Engineer: What is the target?

Analyst: A GyrI-like domain-containing protein from Enterococcus cecorum. The site combines an aromatic patch with flanking loops and a charged edge.

Engineer: The target sequence is: MKFRIVDKGYFKVIGFMETVQINGSGTFIPNYNESNREQIQETLEQLLNERISNIFNIVINKSDQLVDSYIGIETEAICPPSLVEVAIPKQTWAVFEIVSLAPYVINKTWHDLFAFWFPVHGYELADNVEFYLEKREHNRFELWIPVKKRPFS

The starting design, a 91-residue minibinder, is: MPEDLLEKVEEVEEKLEKLEEMDEDDEDDEDDEEAGEILDEIIEQLRELLVQVAFWIDQPEDEEEYREAVRLLRMIRFLMVRVTKRRERRQ

Predicted complex (target, then binder):
Amino acid sequence: MKFRIVDKGYFKVIGFMETVQINGSGTFIPNYNESNREQIQETLEQLLNERISNIFNIVINKSDQLVDSYIGIETEAICPPSLVEVAIPKQTWAVFEIVSLAPYVINKTWHDLFAFWFPVHGYELADNVEFYLEKREHNRFELWIPVKKRPFS
Amino acid sequence: MPEDLLEKVEEVEEKLEKLEEMDEDDEDDEDDEEAGEILDEIIEQLRELLVQVAFWIDQPEDEEEYREAVRLLRMIRFLMVRVTKRRERRQ
Repeated sequence: MKFRIVDKGYFKVIGFMETVQINGSGTFIPNYNESNREQIQETLEQLLNERISNIFNIVINKSDQLVDSYIGIETEAICPPSLVEVAIPKQTWAVFEIVSLAPYVINKTWHDLFAFWFPVHGYELADNVEFYLEKREHNRFELWIPVKKRPFS
Repeated sequence: MPEDLLEKVEEVEEKLEKLEEMDEDDEDDEDDEEAGEILDEIIEQLRELLVQVAFWIDQPEDEEEYREAVRLLRMIRFLMVRVTKRRERRQ
């Protein structure tokens, strides 16, 4: 797997939020629908009065069964009443290029991370947050996961 | 899906719950040492379970079994984060 390690400071994302029961769904990214992404982008651009090149799909795992799902943009704007803000703490990320956000691609990526990447590179998952970045202008996607080095490795 | 995989994950979850109870009352050096040993066992058990789930997810019998494998992978992932955070508190 090709990857890069990125130290990213505190940032916030403003967008839409939903709490989803994910148990038994067979997915890691809830409510993804490729056919509505252009409408989502236009709606966010309108509500925030900003041009958008990247959409953040943030998943906060509340338990093995429940997630808070955000779809939004990184911005310093004041959050409008119709949207929701989520703050992401400063931390180290492993970043992986992926071909799409289709559930089978995401599931295969997580399988490969646990079976091969984590053991080979000596990292551990550091927190219950991940995000899937849509680079809209380039039709490219990235998985960002919080990592730290294993102790004594 | 091997039926024993879910049982094994639930056993690990129980071990972690016992460990968390020990840490809440932990003012004793012997409890610290025992807790560290249990934590190391849990980490190793979770790594072994991940390998088994990985083999299972590549060869599901049907869509339902595939969804069960993904669910189990999510459970193990959540437990791994919980365990690694607890290990950090002990450093």

How do they meet?

Analyst: The binder's second and third helices lie across target F28, W110, H111 and F114, reaching toward E124, D127 and K148. All structures and binding outcomes here are computed, not measured.

Engineer: The first candidate changes R to N at position 67 and T to V at position 84. Is predicted binding increased, decreased or unchanged?

Analyst: Essentially unchanged, so the starting design remains the incumbent, our best so far. Both positions are in helix 3. R67 rests on target S25 and G26, a loop the shorter asparagine only grazes, while valine meets target E124 much as threonine does. Neither original side chain seems essential.

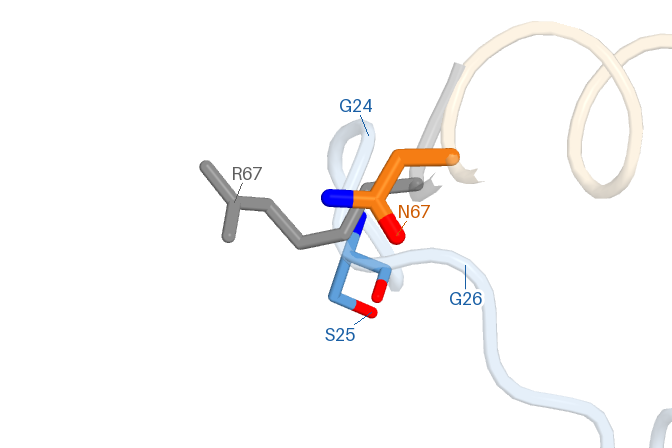
R to N at position 67 beside target G24, S25 and G26, with the old side chain gray, the new orange and target residues blue. Here and below, any dashes link polar atoms that lie close in one sampled model; only those that persist from model to model count as bonds in the text.

Engineer: Do L to M at position 50 and F to L at position 78 make the binder less effective?

Analyst: No, it is predicted to be about equally effective, and the incumbent stays. In helix 2, methionine keeps leucine's contact with target F114 and adds F118. In helix 3, leucine still lies against the target loop around S63, gaining D64 but losing K62 and N128. These hydrophobic replacements appear adequate.

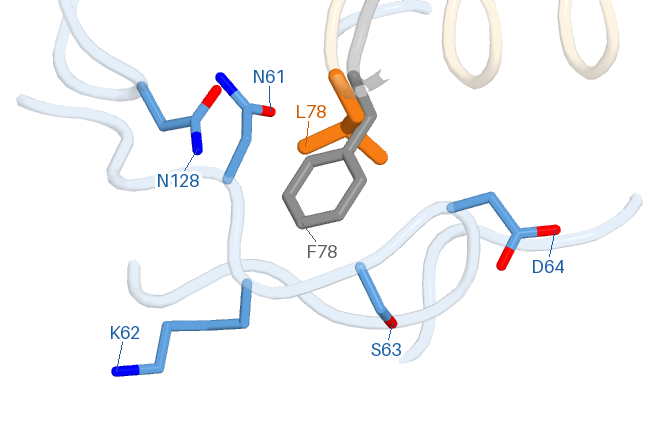
F to L at position 78, with target N61, K62, S63, D64 and N128.

Engineer: Are M to A at position 75 and R to F at position 77 beneficial?

Analyst: No, they are predicted to be detrimental. Alanine still touches target D64. R77, midway along helix 3, packs against target F28, W110, F114 and L125, hydrogen-bonds to N61 and forms a salt bridge with E130. Phenylalanine reaches F114, F118 and L125 but can make neither polar link, and the binder shifts. That loss is the likelier cause.

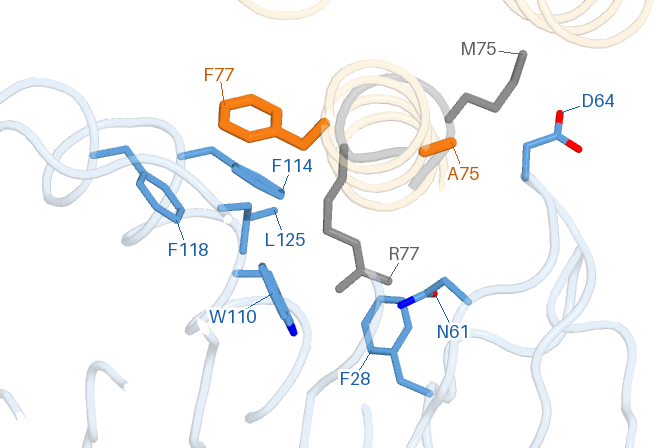
R to F at position 77 and M to A at position 75, with target F28, N61, D64, W110 and F114.

Engineer: How would you classify R to V at position 87 with E to Q at position 88?

Analyst: Predicted binding is about unchanged. At the end of helix 3, valine gives up arginine's salt bridge to target E124, and glutamine trades glutamate's bridge to target K148 for a hydrogen bond. Binder T84 gains a hydrogen bond to E124, which may compensate.

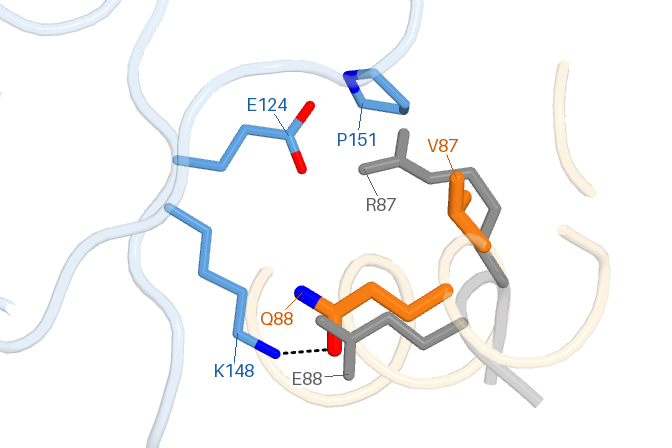
R to V at position 87 and E to Q at position 88, with target E124, K148 and P151.

Engineer: Do V to R at position 51 and M to K at position 75 weaken binding?

Analyst: No, they are predicted to strengthen it, and this becomes the incumbent. Position 51, in helix 2, has no stable target contact before or after. Lysine lies against target D64 as methionine does, and binder R47 now packs against target R150. Positive charge near D64 could help, but no salt bridge appears, and neither edit can be credited alone.

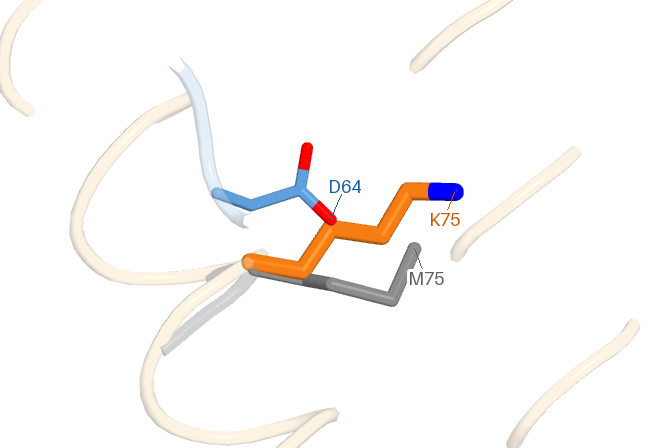
M to K at position 75 beside target D64.

Engineer: With those carried forward, do I to N at position 57 and K to P at position 85 help?

Analyst: No, the prediction is much worse. In helix 2, asparagine replaces isoleucine's packing on target H111 with a hydrogen bond. Proline loses lysine's packing and salt bridge with target D127. Lacking a backbone amide hydrogen, it may also disrupt helix 3, though the two effects are not separated.

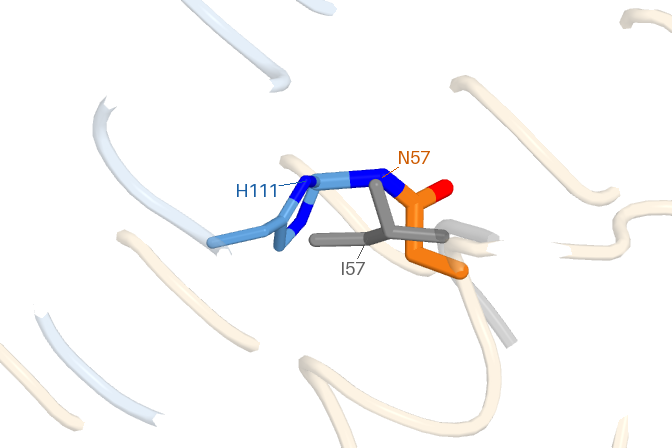
I to N at position 57 beside target H111.

Engineer: Which way does binding move with L to D at position 73 and R to K at position 77?

Analyst: It is predicted to fall sharply. L73, in helix 3, nestles against target F28, W110 and F114, while aspartate makes no lasting contact, plausibly because its charge suits those rings poorly. Lysine keeps some of arginine's packing but loses target F28, N61 and E130. Binder R74 picks up E130, without rescuing the result.

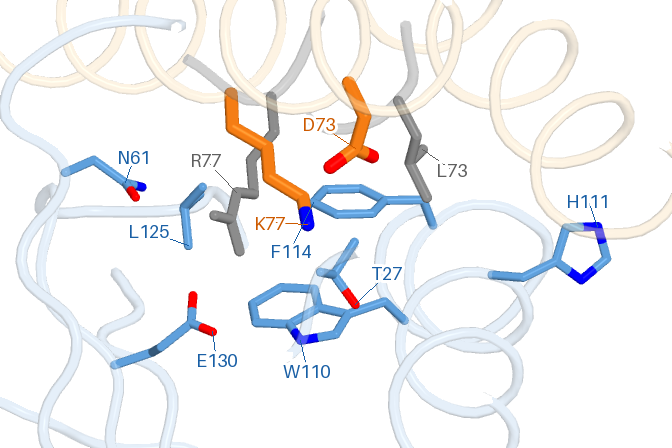
L to D at position 73 and R to K at position 77, with target N61, W110, F114 and E130.

Engineer: Is the binder less effective with L to I at position 50 and R to E at position 77?

Analyst: Yes, far less effective in the prediction. Isoleucine only brushes target F114, where leucine packs. Of arginine's partners, glutamate retains just target L125. It is shorter and carries the same charge as target E130, so it probably does most of the damage.

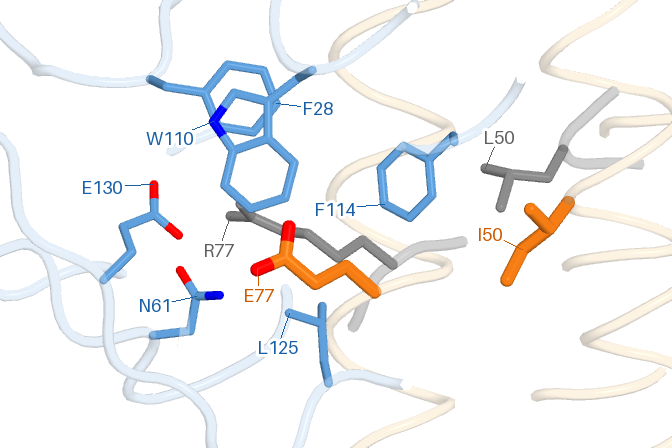
L to I at position 50 and R to E at position 77, with target F28, W110, F114, L125 and E130.

Engineer: Is L to I at position 50 beneficial alongside R to E at position 71?

Analyst: No, the pair is predicted to be inconsequential. Isoleucine now packs on target F114, which supports blaming E77 in the previous candidate. In helix 3, R71 skims target N23 and G24, whereas glutamate hydrogen-bonds to the backbone of G24, S25 and G26. Binder R74 loses its bond to target N61, perhaps offsetting that gain.

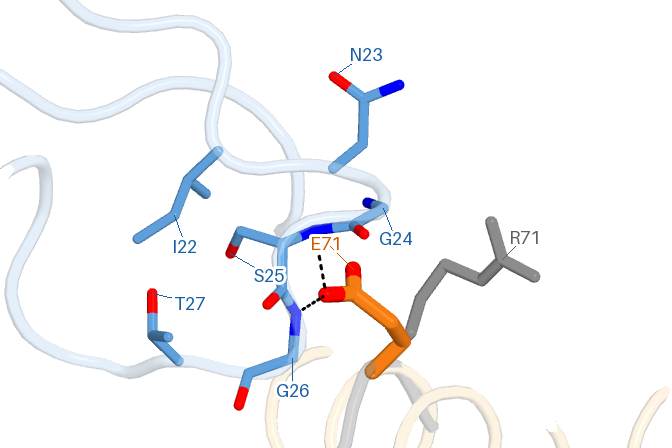
R to E at position 71 beside the target loop from I22 to T27.

Engineer: How do you classify Y to V at position 66 with F to E at position 78?

Analyst: Predicted binding decreases. Early in helix 3, valine loses tyrosine's hydrogen bond to target N107 and hardly reaches it. Glutamate gives up phenylalanine's broad loop packing and puts negative charge near target D64. Either could hurt, despite a new bridge from binder K75 to D64.

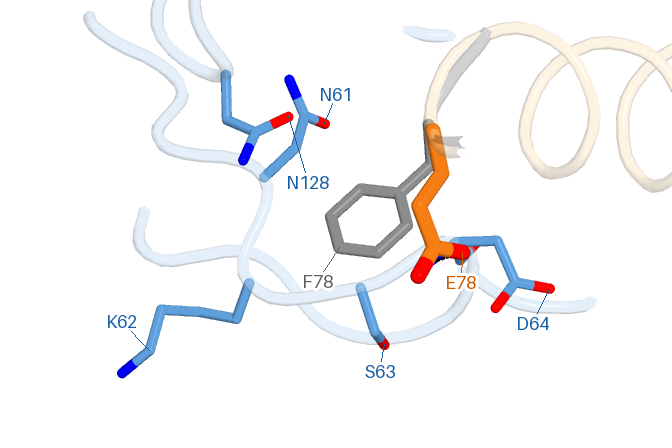
F to E at position 78, with target N61, K62, S63, D64 and N128.

Engineer: Do R to V at position 67 and F to W at position 78 cost anything?

Analyst: No, predicted binding is about equal. Valine keeps arginine's contact with target G26 and adds G24. Tryptophan covers the same target residues as phenylalanine, suggesting these loops accommodate a larger ring without rewarding it.

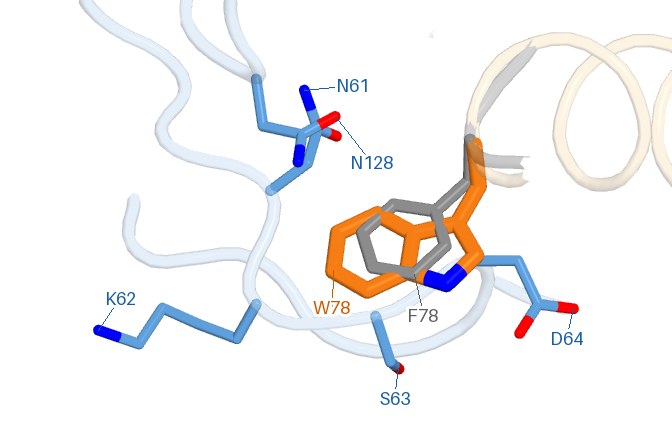
F to W at position 78, with target N61, K62, S63, D64 and N128.

Engineer: Can Y to L at position 66 and R to F at position 77 be regarded as beneficial?

Analyst: No, they are modelled as detrimental. Leucine touches target Y104, N107, K108 and H111 but cannot make tyrosine's hydrogen bond. Phenylalanine again loses target N61 and E130, and the binder again shifts, this time breaking the bridge from its R47 to target E124. The repeated shift points toward R77 holding the binder in place.

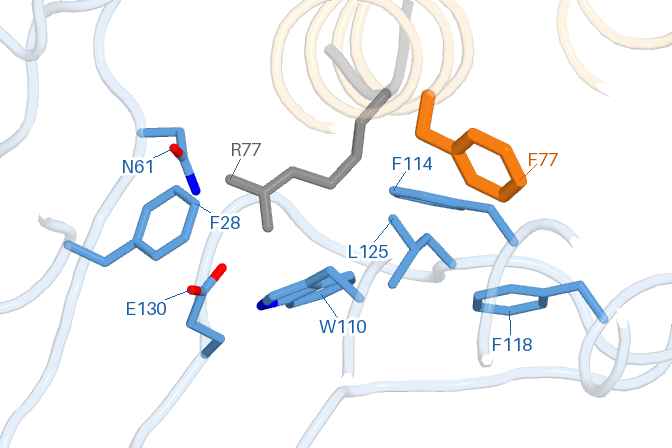
R to F at position 77, with target N61, F114, F118, L125 and E130.

Engineer: What is the effect of I to M at position 57 and E to D at position 88?

Analyst: Predicted binding increases, making this the incumbent. Flexible methionine keeps isoleucine's contact with target H111 and also reaches N107. The shorter aspartate preserves the bridge to target K148, which now also hydrogen-bonds to binder T84. Binder A54 and V70 lose some packing. Either edit, or both, may supply the gain.

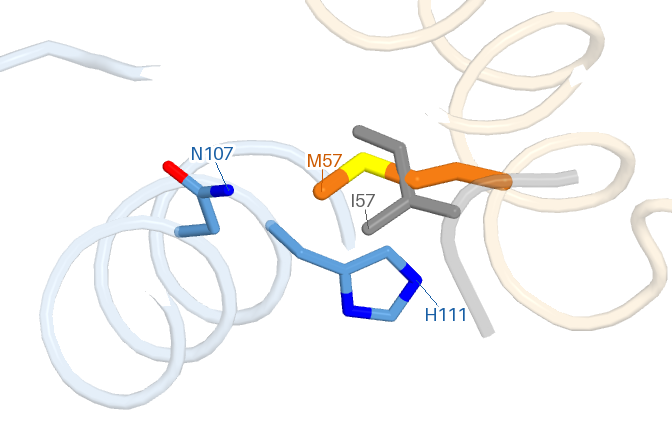
I to M at position 57, with target N107 and H111.

Engineer: From that incumbent, do L to K at position 73 and R to Q at position 77 reduce binding?

Analyst: Yes, it is predicted to weaken. Lysine keeps leucine's contacts with target F28 and F114, adds W110 and bridges to E130. Glutamine, however, retains only target L125. Supplying the positive charge from a neighboring helical turn apparently cannot replace arginine's combined packing and bonding.

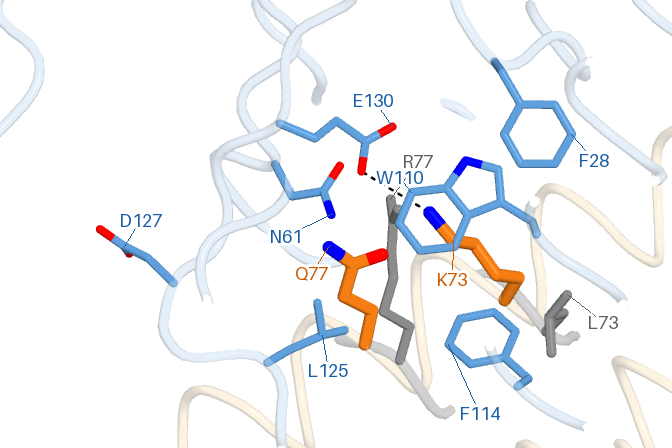
L to K at position 73 and R to Q at position 77, with target F28, W110, F114, L125 and E130.

Engineer: Are R to N at position 74 and K to H at position 75 an advantage?

Analyst: No, a predicted disadvantage. In helix 3, asparagine still packs on target I22 and F28 but loses arginine's hydrogen bonds to N61 and the D64 backbone. Binder R77 also lets go of N61. Histidine adds a hydrogen bond to target D64 that lysine lacks, seemingly too little to compensate.

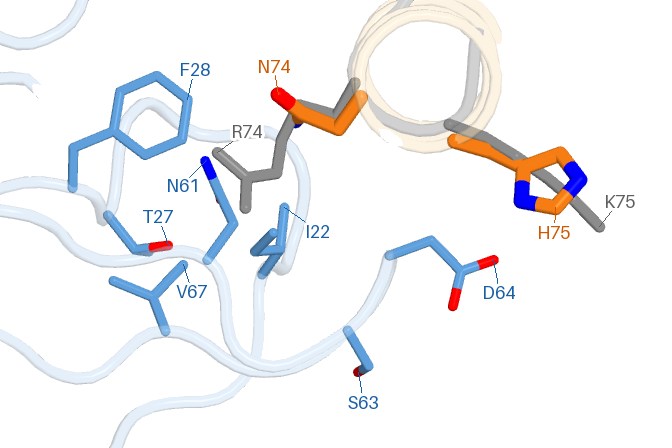
R to N at position 74 and K to H at position 75, with target I22, F28, N61 and D64.

Engineer: How would you classify D to T at position 62 with L to M at position 73?

Analyst: About unchanged in the prediction. Binder position 62 sits in a loop, without persistent target contact either way. Methionine preserves leucine's packing on target F28 and F114 and adds H111, consistent with a flexible hydrophobic chain suiting this patch.

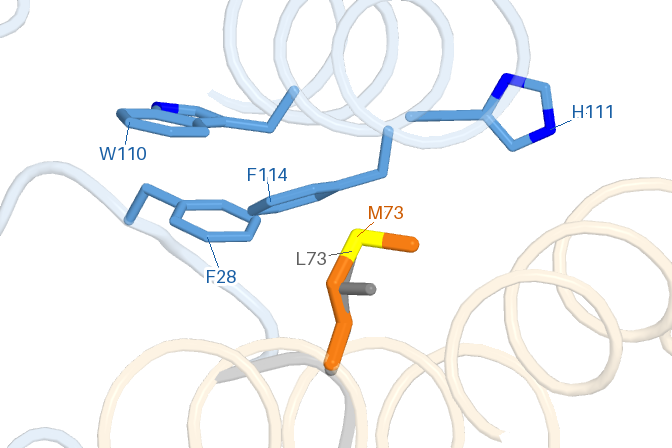
L to M at position 73, with target F28, W110, H111 and F114.

Engineer: Do L to Y at position 73 and F to L at position 78 make the binder less effective?

Analyst: Yes, predicted binding is weaker. Tyrosine still meets target F28 and F114, and leucine keeps S63 and N128 while trading K62 for N61. Binder M57, though, loses target N107 and H111. Since L78 is tolerated in an earlier candidate, the bulkier tyrosine is the likelier cause.

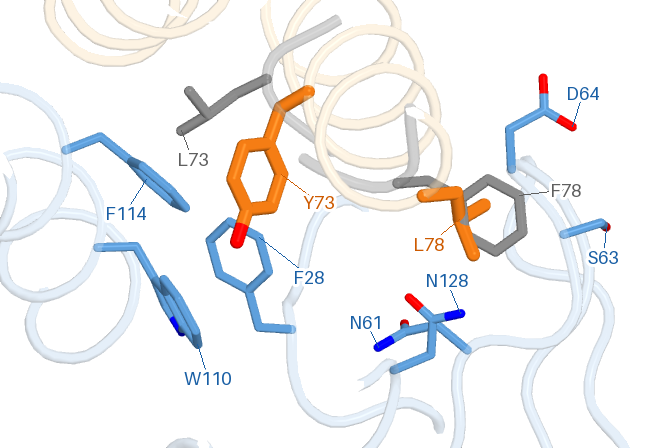
L to Y at position 73 and F to L at position 78, with target F28, N61, S63, F114 and N128.

Engineer: Which design is best overall?

Analyst: The incumbent with R51, M57, K75 and D88, predicted to bind better than the start through a confidently modelled interface: MPEDLLEKVEEVEEKLEKLEEMDEDDEDDEDDEEAGEILDEIIEQLRELLRQVAFWMDQPEDEEEYREAVRLLRKIRFLMVRVTKRRDRRQ

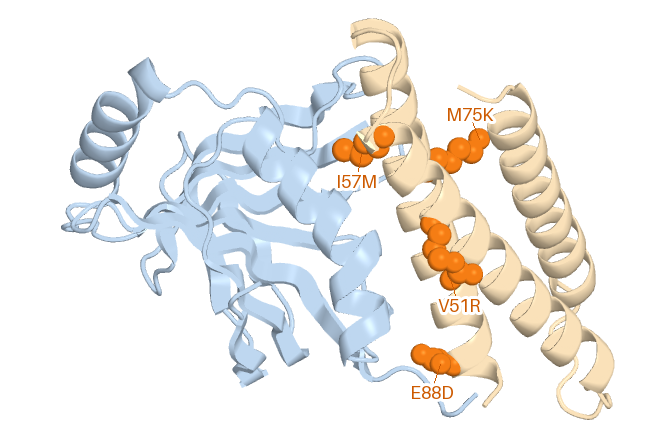
The final complex, with the target pale blue, the binder pale orange and side chains that differ from the start as orange spheres.

Engineer: What does this target want from a binder?

Analyst: The predictions most consistently favor arginine at binder position 77, packing against the aromatic patch while bonding to target N61 and E130. Every candidate replacing it fares worse, though always alongside another edit. They also favor leucine or methionine at 73, a sizeable hydrophobic residue at 78, and keeping R74 for target N61, Y66 for N107 and K85 for D127. The pairs R51 with K75 and M57 with D88 bring the predicted gains, while binder positions 50, 67, 71, 84 and 87 tolerate the changes tried. The predictions argue against acidic residues at 73, 77 or 78, tyrosine at 73, and proline at 85.